The chemical problem at this site is a surface that is oily and positively charged at once. The target is the cytotoxic translational repressor of a bacterial toxin-antitoxin stability system, and the binder is a nanobody, a single antibody domain that makes contact mostly through its three variable loops (CDR1, CDR2 and CDR3). Every structure and every outcome described here is computed; none is measured.

Target sequence: MLTNRISENPLLLREGWKTLISFQAEIKKITDQLKKGNMNPGIGNKPIGRGITESRSYGGARVYWRIRGDQPEILGISGKDNQQKVINEILQHFGGK

Starting binder sequence: QVQLQESGGGLVQAGSSLRLACAATGSSISKLAVGWYRQAPGKQRGMVAIISSGGITAYADSVKGRFTISRDNAKNTVYLQMNSLKPEDTATYYCHASLWFLSYIESDDFDYWGQGTQVTVSS

Predicted starting complex, target first:
């Protein structure tokens, strides 16, 4: 099971909705790997702080996630063009929680 | 399974309004994020508006202030009110319901799409 918290925040919902249409299959591949327990689900995986990981697909989709209670939770998705905006909002909204 | 049917499209003059409806059958969409995409000839399908199950909305910059998305869960229907229409709004408008934005992701069926409704705005 994989929780998704994107809709808690209007900016993350907007940017996620924009991103999803272009990258749905690539994002699904990453989230499927997280469901299976793979903690390196992208072709690149790097911490962005506060226990949050950015996993990147070959086509440039990014999924932002962390572990809570032994389960992955999704905090955002982005492409390259909105990457920094999404990272900043994730860290501000979820970074102390 | 959910089936989505759009209605309310048509040919209108610039400055006019239209209201699109996306009626769902098969199952309730009250717990889904539902939204609208549009596609003009020769262009990629682009975001227009989304409403979450909890009522949070988001809009493309090009329609913000002119379009309003709303939902009526009792009628299992989502609406797009389109005011101050411009020729640039001409497109096929598609309804989309997504399981991906639920609190958890379990289904192999992540999304449902309607067949589309044409909106043409003449100058």
């Amino acid at each position: 099971m994989l929780t998704n918290r994107i809709s808690e925040n209007p900016l993350l919902l907007r940017e996620g909705w924009k991103t999803l249409i272009s990258f749905q299959a690539e994002i699904k591949k990453i989230t499927d790997q997280l469901k299976k327990g793979n903690m390196n689900p992208g072709i690149g995986n790097k911490p962005i702080g506060r226990g949050i990981t950015e996993s990147r697909s070959y086509g440039g989709a990014r999924v932002y996630w962390r572990i809570r209670g032994d389960q992955p939770e999704i905090l955002g998705i982005s492409g390259k063009d909105n990457q920094q905006k999404v990272i900043n909002e994730i860290l501000q909204h979820f970074g102390g929680k | 399974q959910v089936q989505l049917q759009e209605s309310g499209g048509g040919l209108v003059q610039a400055g006019s309004s239209l209201r699109l409806a996306c009626a769902a059958t098969g199952s309730s969409i009250s717990k889904l994020a539902v939204g609208w995409y549009r596609q003009a000839p020769g262009k990629q399908r682009g975001m227009v508006a989304i409403i979450s199950s909890g009522g949070i909305t988001a809009y493309a910059d090009s329609v913000k202030g002119r379009f309003t998305i709303s939902r009526d869960n009792a009628k299992n229907t989502v609406y797009l009110q389109m005011n101050s229409l411009k020729p640039e709004d001409t497109a096929t408008y598609y309804c989309h319901a997504s399981l991906w934005f639920l609190s958890y992701i379990e289904s192999d069926d992540f999304d449902y799409w309607g067949q589309g409704t044409q909106v043409t705005v003449s100058s």

Residues are numbered sequentially along each chain, not by an antibody scheme. On the target, helices present Ile6, Pro10, Leu13, Trp17, Leu20 and Ile21, with Arg14, Lys18 and Lys28 among them. Beside the helices, the chain's first residues, Met1 to Asn4, offer backbone groups for hydrogen bonding. A binder has to cover the oily patch without burying unpaired charge, and satisfy the polar groups at its rim. In the starting model, CDR3 of the binder lies across Ile6, Leu13, Trp17 and Leu20, CDR2 covers Pro10, Leu13 and Trp17, and the framework's Asp61 forms a salt bridge with the target's Arg14.

## Step 1: V34Y

The replacement is in CDR1 of the binder, where Val34 only grazes the target's Trp17. Tyrosine is much larger, and it brings an aromatic ring and a hydroxyl group. The variant is predicted to bind worse than the starting design, which remains the best design so far. The model does not settle on a dependable placement, so there are no new contacts to read. A likely reason is size: a small side chain fits at this spot, and a large one may not.

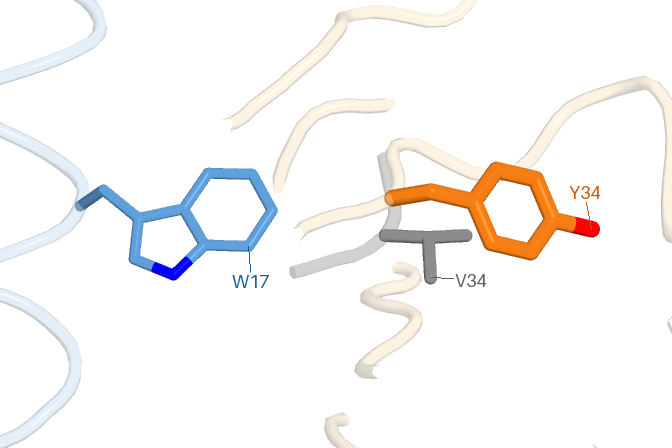
Close-up of V34Y, with the old side chain in gray, the new one in orange and the target's Trp17 in blue. The close-ups each come from a single predicted structure, whose polar contacts are dashed; the text follows the consensus of the predictions, so the two can differ.

## Step 2: I50V

Ile50 sits in CDR2 of the binder, against the target's Leu13 and Trp17. Valine keeps the branched, oily character but is slightly smaller. This variant is predicted to bind far better, and Val50 is carried forward in the best design so far. The new side chain rests against the same two target residues, so the contacts alone do not explain so large a gain. The smaller side chain may simply fit more comfortably between them.

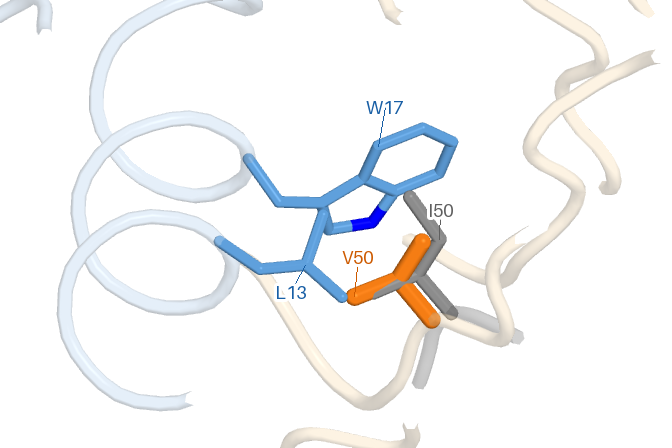
Close-up of I50V beside the target's Leu13 and Trp17.

## Step 3: Y104F

In CDR3 of the binder, Tyr104 lies against the target's Met1. The replacement removes the hydroxyl group and leaves the aromatic ring. Predicted binding is about the same, and the best design so far keeps Tyr104. Phe104 still covers Met1 and now reaches the target's Thr3 as well. Since the ring is what the two side chains share, it probably does most of the work here, with the hydroxyl adding little.

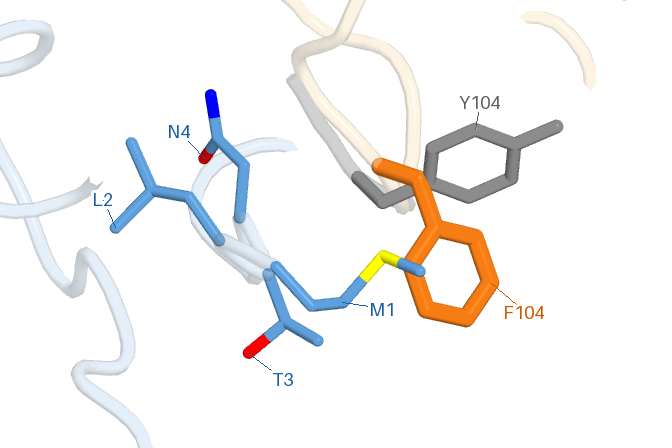
Close-up of Y104F near the target's Met1, Leu2, Thr3 and Asn4.

## Step 4: F101P and L102I

Two neighbouring CDR3 residues of the binder change together. Phe101 is buried among the target's Ile6, Leu13, Gly16, Trp17 and Leu20, while Leu102 only brushes Asn4. Proline is smaller and stiffens the backbone; isoleucine is as oily as leucine but branches differently. The pair is predicted to bind worse, so neither replacement is kept. Pro101 touches only Ile6, and Ile102 has no lasting contact. Nearby, the binder's Ser103 loses its backbone hydrogen bond with Asn4, and Tyr104 comes away from Met1. The loss of aromatic cover at 101 is a plausible cause, but the two changes cannot be separated.

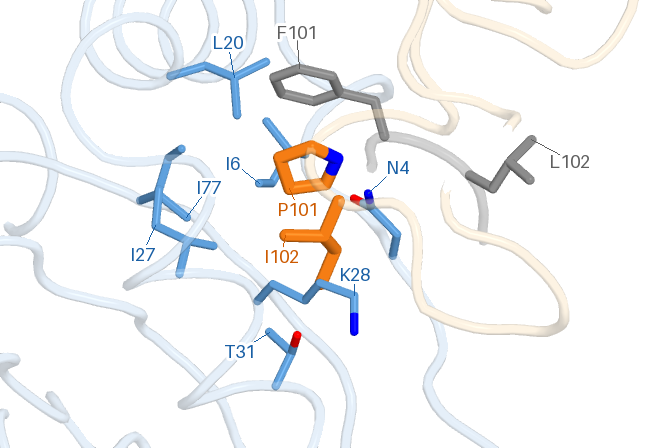
Close-up of F101P and L102I, with the old binder laid onto the new pose, near the target's Asn4, Ile6, Leu20, Ile27, Lys28, Thr31 and Ile77.

## Step 5: G35V

Gly35, in CDR1 of the binder, has no side chain and comes only lightly against the target's Trp17. Valine puts a branched, oily group there. The outcome is a large loss: the variant is predicted to bind far worse, and Gly35 stays. Val35 does press against Trp17, but the binder's Tyr37 gives up its hydrogen bond to the backbone of Trp17, and Met47 moves off the target's Arg14 and Lys18. The added bulk probably disturbs these neighbours, costing more than its own contact brings.

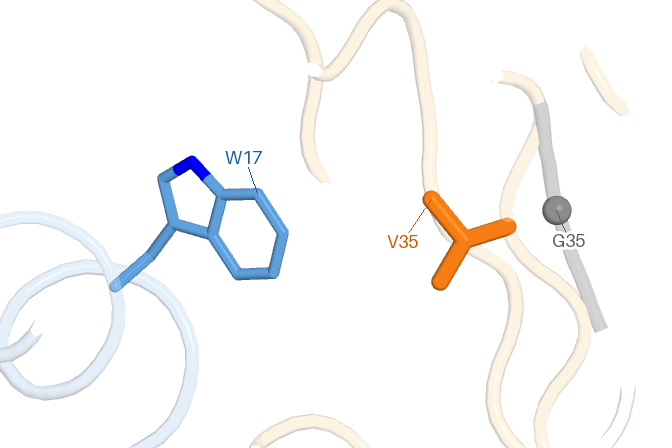
Close-up of G35V, with the old binder laid onto the new pose, near the target's Trp17.

## Step 6: V34F

This step returns to Val34 in CDR1, which makes only slight contact with the target's Trp17. Phenylalanine is large and aromatic like tyrosine, but has no hydroxyl group. It too is predicted to bind worse than the best design so far, which keeps Val34. Phe34 still makes only slight contact with Trp17. Around it, the binder's Tyr37 gains a hydrogen bond to Trp17 and Ser98 closes in on the same residue, while Ala58 draws away from Leu13. These mixed changes do not explain the result, though size remains a reason that fits both aromatic variants.

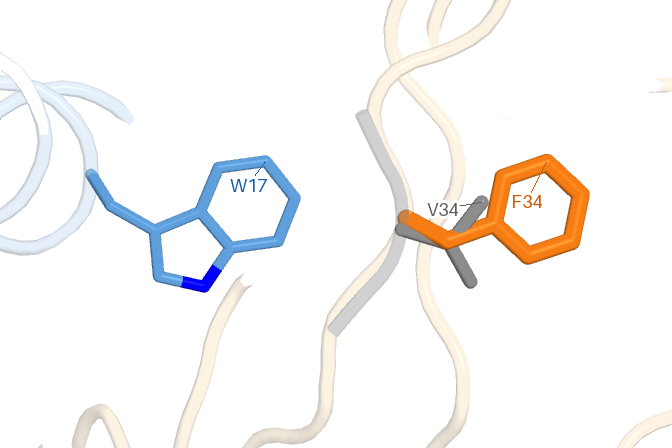
Close-up of V34F near the target's Trp17.

## Step 7: S52F

Ser52 is a small polar residue in CDR2 of the binder, at the edge of contact with the target's Ser7 and Leu13. Phenylalanine replaces it with a large oily ring. The variant is predicted to bind far worse, and Ser52 stays. The ring lands on Leu13 and Trp17, where oily contact might seem welcome. Yet Val50 loses its hold on Leu13, Tyr37 loses its hydrogen bond to the backbone of Trp17, and Met47 leaves Arg14. The ring seems too big for the space, displacing contacts that were already there.

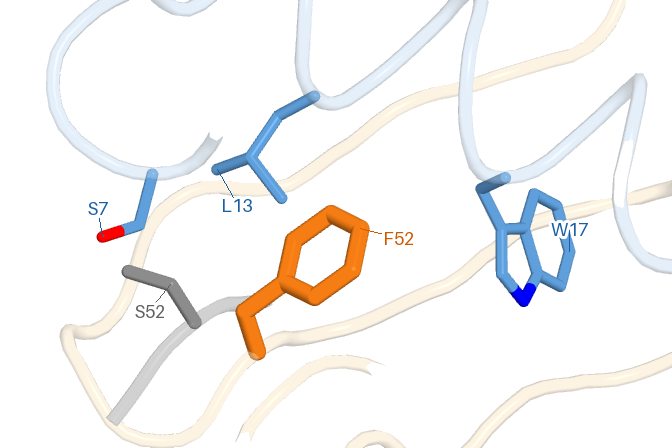
Close-up of S52F near the target's Ser7, Leu13 and Trp17.

## Step 8: V50D

The replacement puts a negatively charged side chain at position 50 of the binder, in CDR2, where Val50 rests on the target's Leu13 and Trp17. It is predicted to bind far worse, and the best design so far keeps Val50. No dependable placement emerges from the model, so the new contacts cannot be described. The likely reason is charge: aspartate is costly to bury against two oily side chains that cannot pair with it.

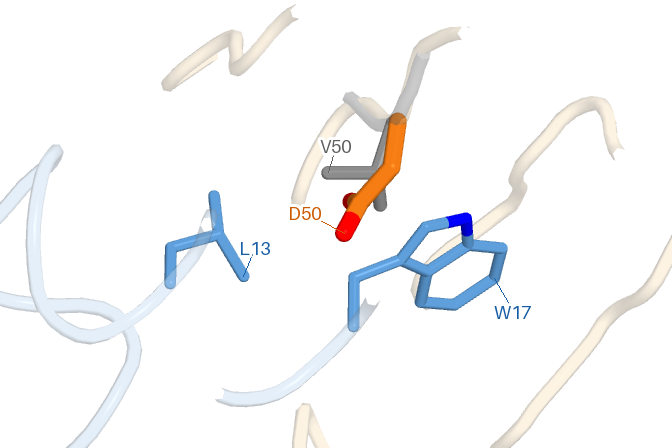
Close-up of V50D, with the variant laid onto the earlier design's pose, near the target's Leu13 and Trp17.

## Step 9: A58V

Ala58 lies at the end of CDR2 of the binder, touching the target's Leu13 and Arg14. Valine is a modest enlargement that stays oily. Even so, the variant is predicted to bind worse, and Ala58 stays. Val58 keeps both contacts and adds Pro10, while the binder's Ile56 loses its contact with the target's Glu8. The extra contact does not pay off, perhaps because there is little room for a larger side chain.

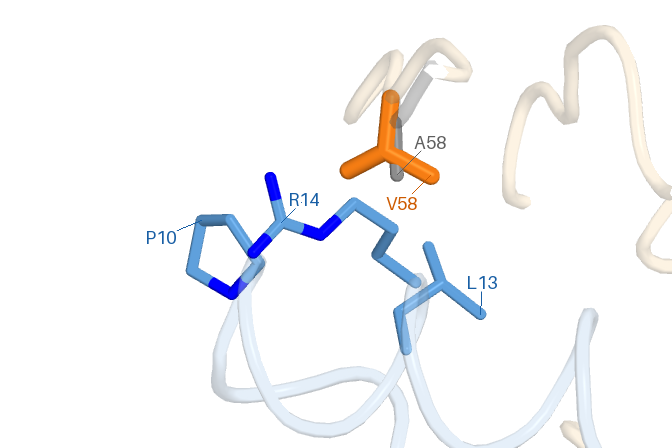
Close-up of A58V near the target's Pro10, Leu13 and Arg14.

## Step 10: A58R

The same CDR2 position is tested again: Ala58, against the target's Leu13 and Arg14, gives way to a long, positively charged arginine. This variant is predicted to bind far worse, so alanine remains in the best design so far. The model finds no trustworthy arrangement to examine. Like valine, arginine is larger than alanine, and it also brings a positive charge towards the target's own positive Arg14, which probably makes matters worse.

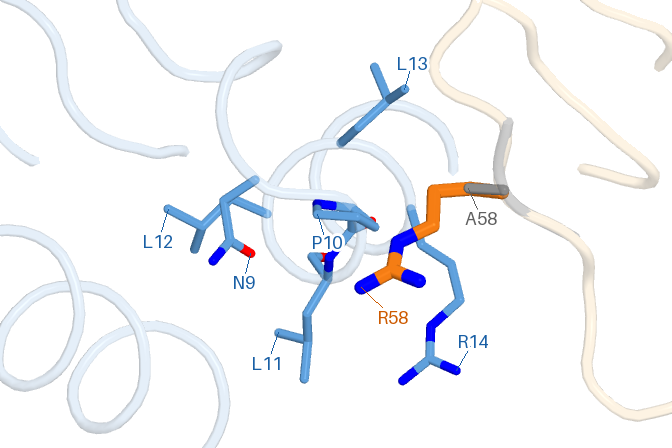
Close-up of A58R, with the variant laid onto the earlier design's pose, near the target's Asn9, Pro10, Leu11, Leu12, Leu13 and Arg14.

## Step 11: I56T

Ile56, in CDR2 of the binder, leans on the target's Glu8, Pro10 and Leu13. Threonine is also branched, but exchanges some oily surface for a hydroxyl group. The variant is predicted to bind better, and Thr56 joins Val50 in the best design so far. Its side chain now hydrogen-bonds to the backbone of the target's Ser7 while still covering Pro10 and Leu13; the contact with Glu8 is gone. The new hydrogen bond is the likely source of the gain, since most of the oily contact survives.

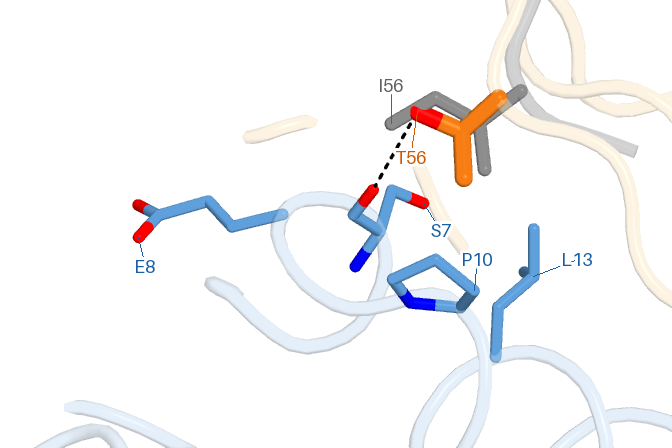
Close-up of I56T near the target's Ser7, Glu8, Pro10 and Leu13.

## Step 12: D109F

Asp109 sits in CDR3 of the binder and has no lasting contact with the target. Phenylalanine removes its negative charge and adds a large aromatic ring. Predicted binding barely shifts, and Asp109 is kept. The ring does find the target, lying along Gln24 and Lys28. Those neighbours are polar and charged, so an oily ring probably gains little from them.

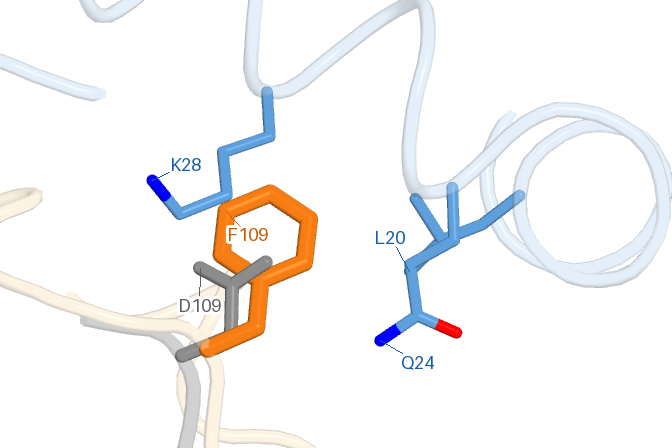
Close-up of D109F near the target's Leu20, Gln24 and Lys28.

## Step 13: W100F and L102A

Two CDR3 residues of the binder change at once. Trp100 fills a space among the target's Ile6, Leu20, Ile27 and Ile77, and its backbone hydrogen-bonds to Asn4; Leu102 just meets Asn4. Both replacements are smaller, and phenylalanine stays aromatic. Together they are predicted to bind better, and both are carried forward. Phe100 keeps the oily neighbours and the backbone hydrogen bond, and Ala102 still just meets Asn4. A backbone hydrogen bond from the binder's Ser107 to Lys28 is lost. The contacts do not explain the gain, and it cannot be assigned to either replacement.

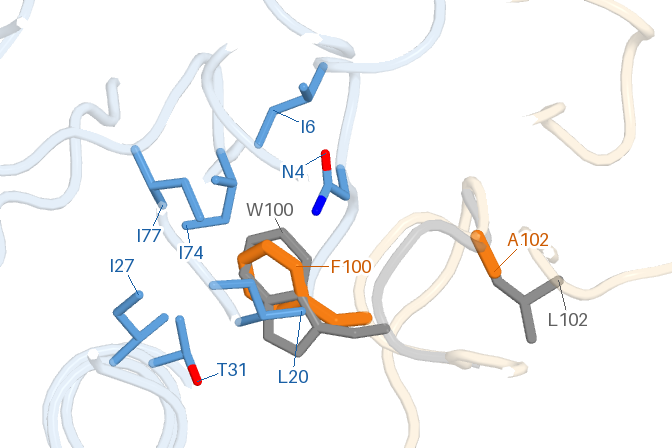
Close-up of W100F and L102A near the target's Asn4, Ile6, Leu20, Ile27, Thr31, Ile74 and Ile77.

## Step 14: S52N

Position 52 in CDR2 of the binder comes up again, with Ser52 lightly placed by the target's Ser7 and Leu13. Asparagine is larger and still polar. The variant is predicted to bind worse, and serine stays. Asn52 rests on Ser7 and hydrogen-bonds to its backbone, but Thr56 loses its own hydrogen bond to that same backbone. One polar contact seems merely to replace another. The binder's Asp108 also comes near the target's Asp32, a pairing of like charges.

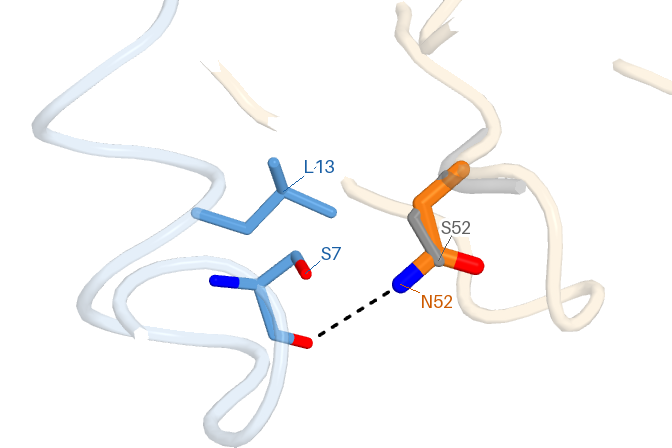
Close-up of S52N near the target's Ser7 and Leu13.

## Step 15: G54R

Gly54 is in CDR2 of the binder, out of steady reach of the target. Arginine adds a long, positively charged side chain. Predicted binding is about the same, and Gly54 is retained. Arg54 makes no lasting contact either, which fits the lack of effect.

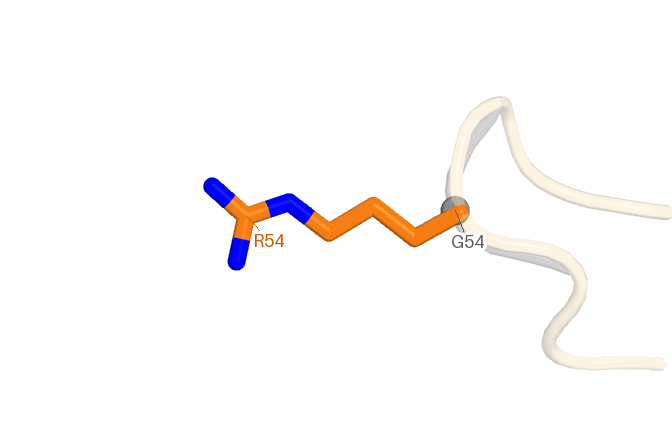
Close-up of G54R, where no target residue is close enough to be drawn.

## Step 16: K31R

Lys31, in CDR1 of the binder, has no steady contact with the target. Arginine keeps the positive charge and changes the shape of the group that carries it. The variant is predicted to bind about as well as the best design so far, which keeps Lys31. Arg31 also stays clear of the target, so little change is to be expected.

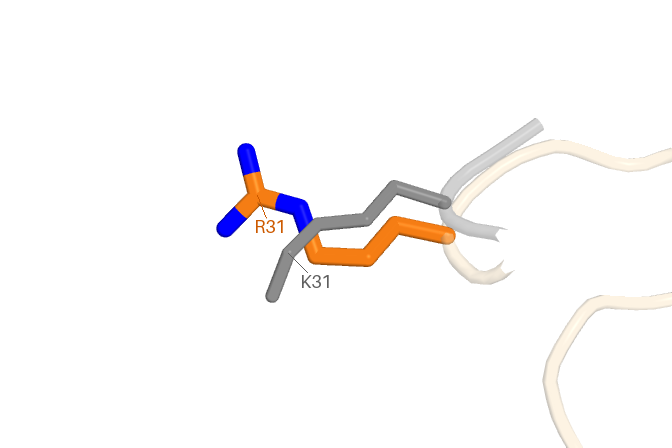
Close-up of K31R, where no target residue is close enough to be drawn.

## Step 17: V50T

Val50 in CDR2 of the binder, resting on the target's Leu13 and Trp17, is replaced by threonine. The two side chains are close in size and shape, but threonine carries a hydroxyl group. The variant is predicted to bind far worse, and Val50 stays. Thr50 touches the same target residues, so the difference does not show in the contacts. Polarity is the likely reason: the hydroxyl sits among oily neighbours with no recorded hydrogen bond to the target.

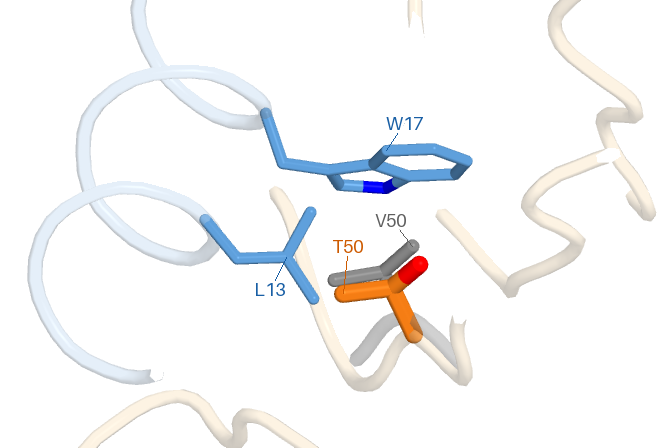
Close-up of V50T near the target's Leu13 and Trp17.

## Step 18: G54R and F110L

Arginine at position 54 in CDR2 is combined with leucine at position 110 in CDR3. Neither Gly54 nor Phe110 has a steady contact with the target in the best design so far. The pair leaves predicted binding about the same, and neither replacement is kept. Arg54 again reaches nothing, and Leu110 comes only lightly against the target's Lys28. The binder's Asp108 sits near the target's Asp32, with no clear effect on the outcome.

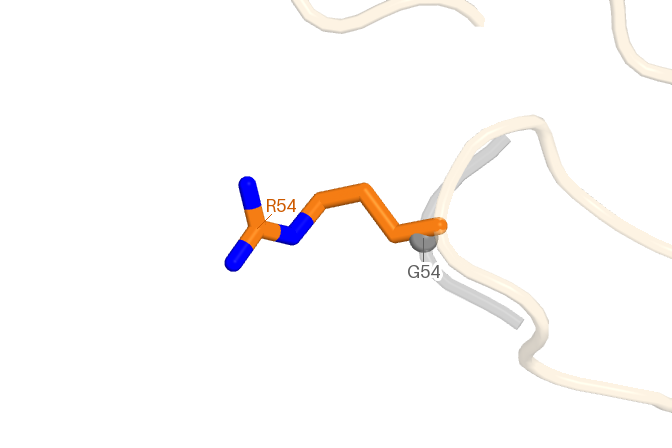
Close-up of G54R, where no target residue is close enough to be drawn.

## Step 19: S103L

Ser103, in CDR3 of the binder, is held to the target's Asn4 by a hydrogen bond between the two backbones. Leucine replaces a small polar side chain with a larger oily one. Predicted binding is about the same, and Ser103 stays. Leu103 keeps the backbone hydrogen bond, and the binder's Ser98 moves against Trp17. Because the bond does not involve the side chain, changing that side chain probably matters little.

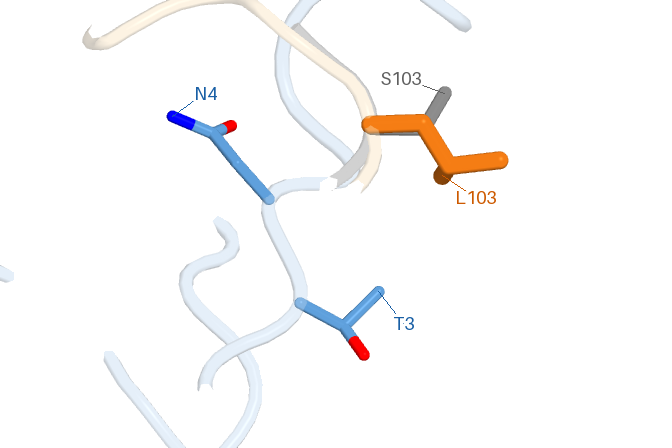
Close-up of S103L near the target's Thr3 and Asn4.

## The best design

The overall best design carries I50V, I56T, W100F and L102A. It is predicted to bind far better than the starting design.

Final binder sequence: QVQLQESGGGLVQAGSSLRLACAATGSSISKLAVGWYRQAPGKQRGMVAVISSGGTTAYADSVKGRFTISRDNAKNTVYLQMNSLKPEDTATYYCHASLFFASYIESDDFDYWGQGTQVTVSS

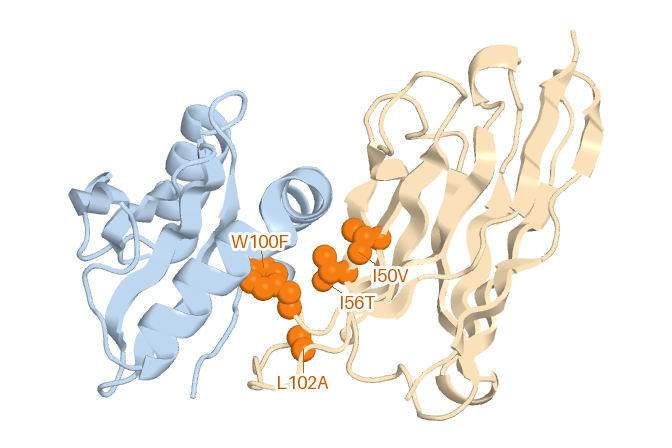
The whole final complex, with the target in pale blue, the binder in pale orange and the side chains that differ from the start as orange spheres.

## What this target wants from a binder

The predictions favor a compact, oily CDR2 centre over the target's Leu13 and Trp17. At position 50, valine is preferred to the larger isoleucine, the polar threonine and the charged aspartate. At position 56, nearer the rim, threonine does better than isoleucine, probably by pairing with the backbone of Ser7 while still covering Pro10 and Leu13.

Small residues are favored around this centre: valine at 34, glycine at 35, serine at 52 and alanine at 58. Every larger side chain tried at these positions is predicted to bind worse, even where it gains contacts of its own. Positive charge at 58 looks especially unwelcome beside Arg14.

In CDR3, an aromatic residue at 100 suits the oily space formed by Ile6, Leu20, Ile27 and Ile77. Phenylalanine serves there alongside alanine at 102, though their separate effects are unknown. Phe101 covers much of the same oily surface, and losing it is a plausible but unproven cause of the setback with proline. An aromatic ring at 104 suits Met1, with or without a hydroxyl group. At 103 the backbone bond to Asn4 appears to matter more than the side chain.

Other contacts in the final model were never tested by replacement, but make chemical sense to keep: Tyr37 with its hydrogen bond to the backbone of Trp17, Asp61 paired with Arg14, and Asp111 hydrogen-bonded to Gln24. Positions 31 and 54, which lie away from the target, offer little leverage in the changes tried. Overall, the predictions favor close fit over added bulk, and polar groups only where the target can answer them.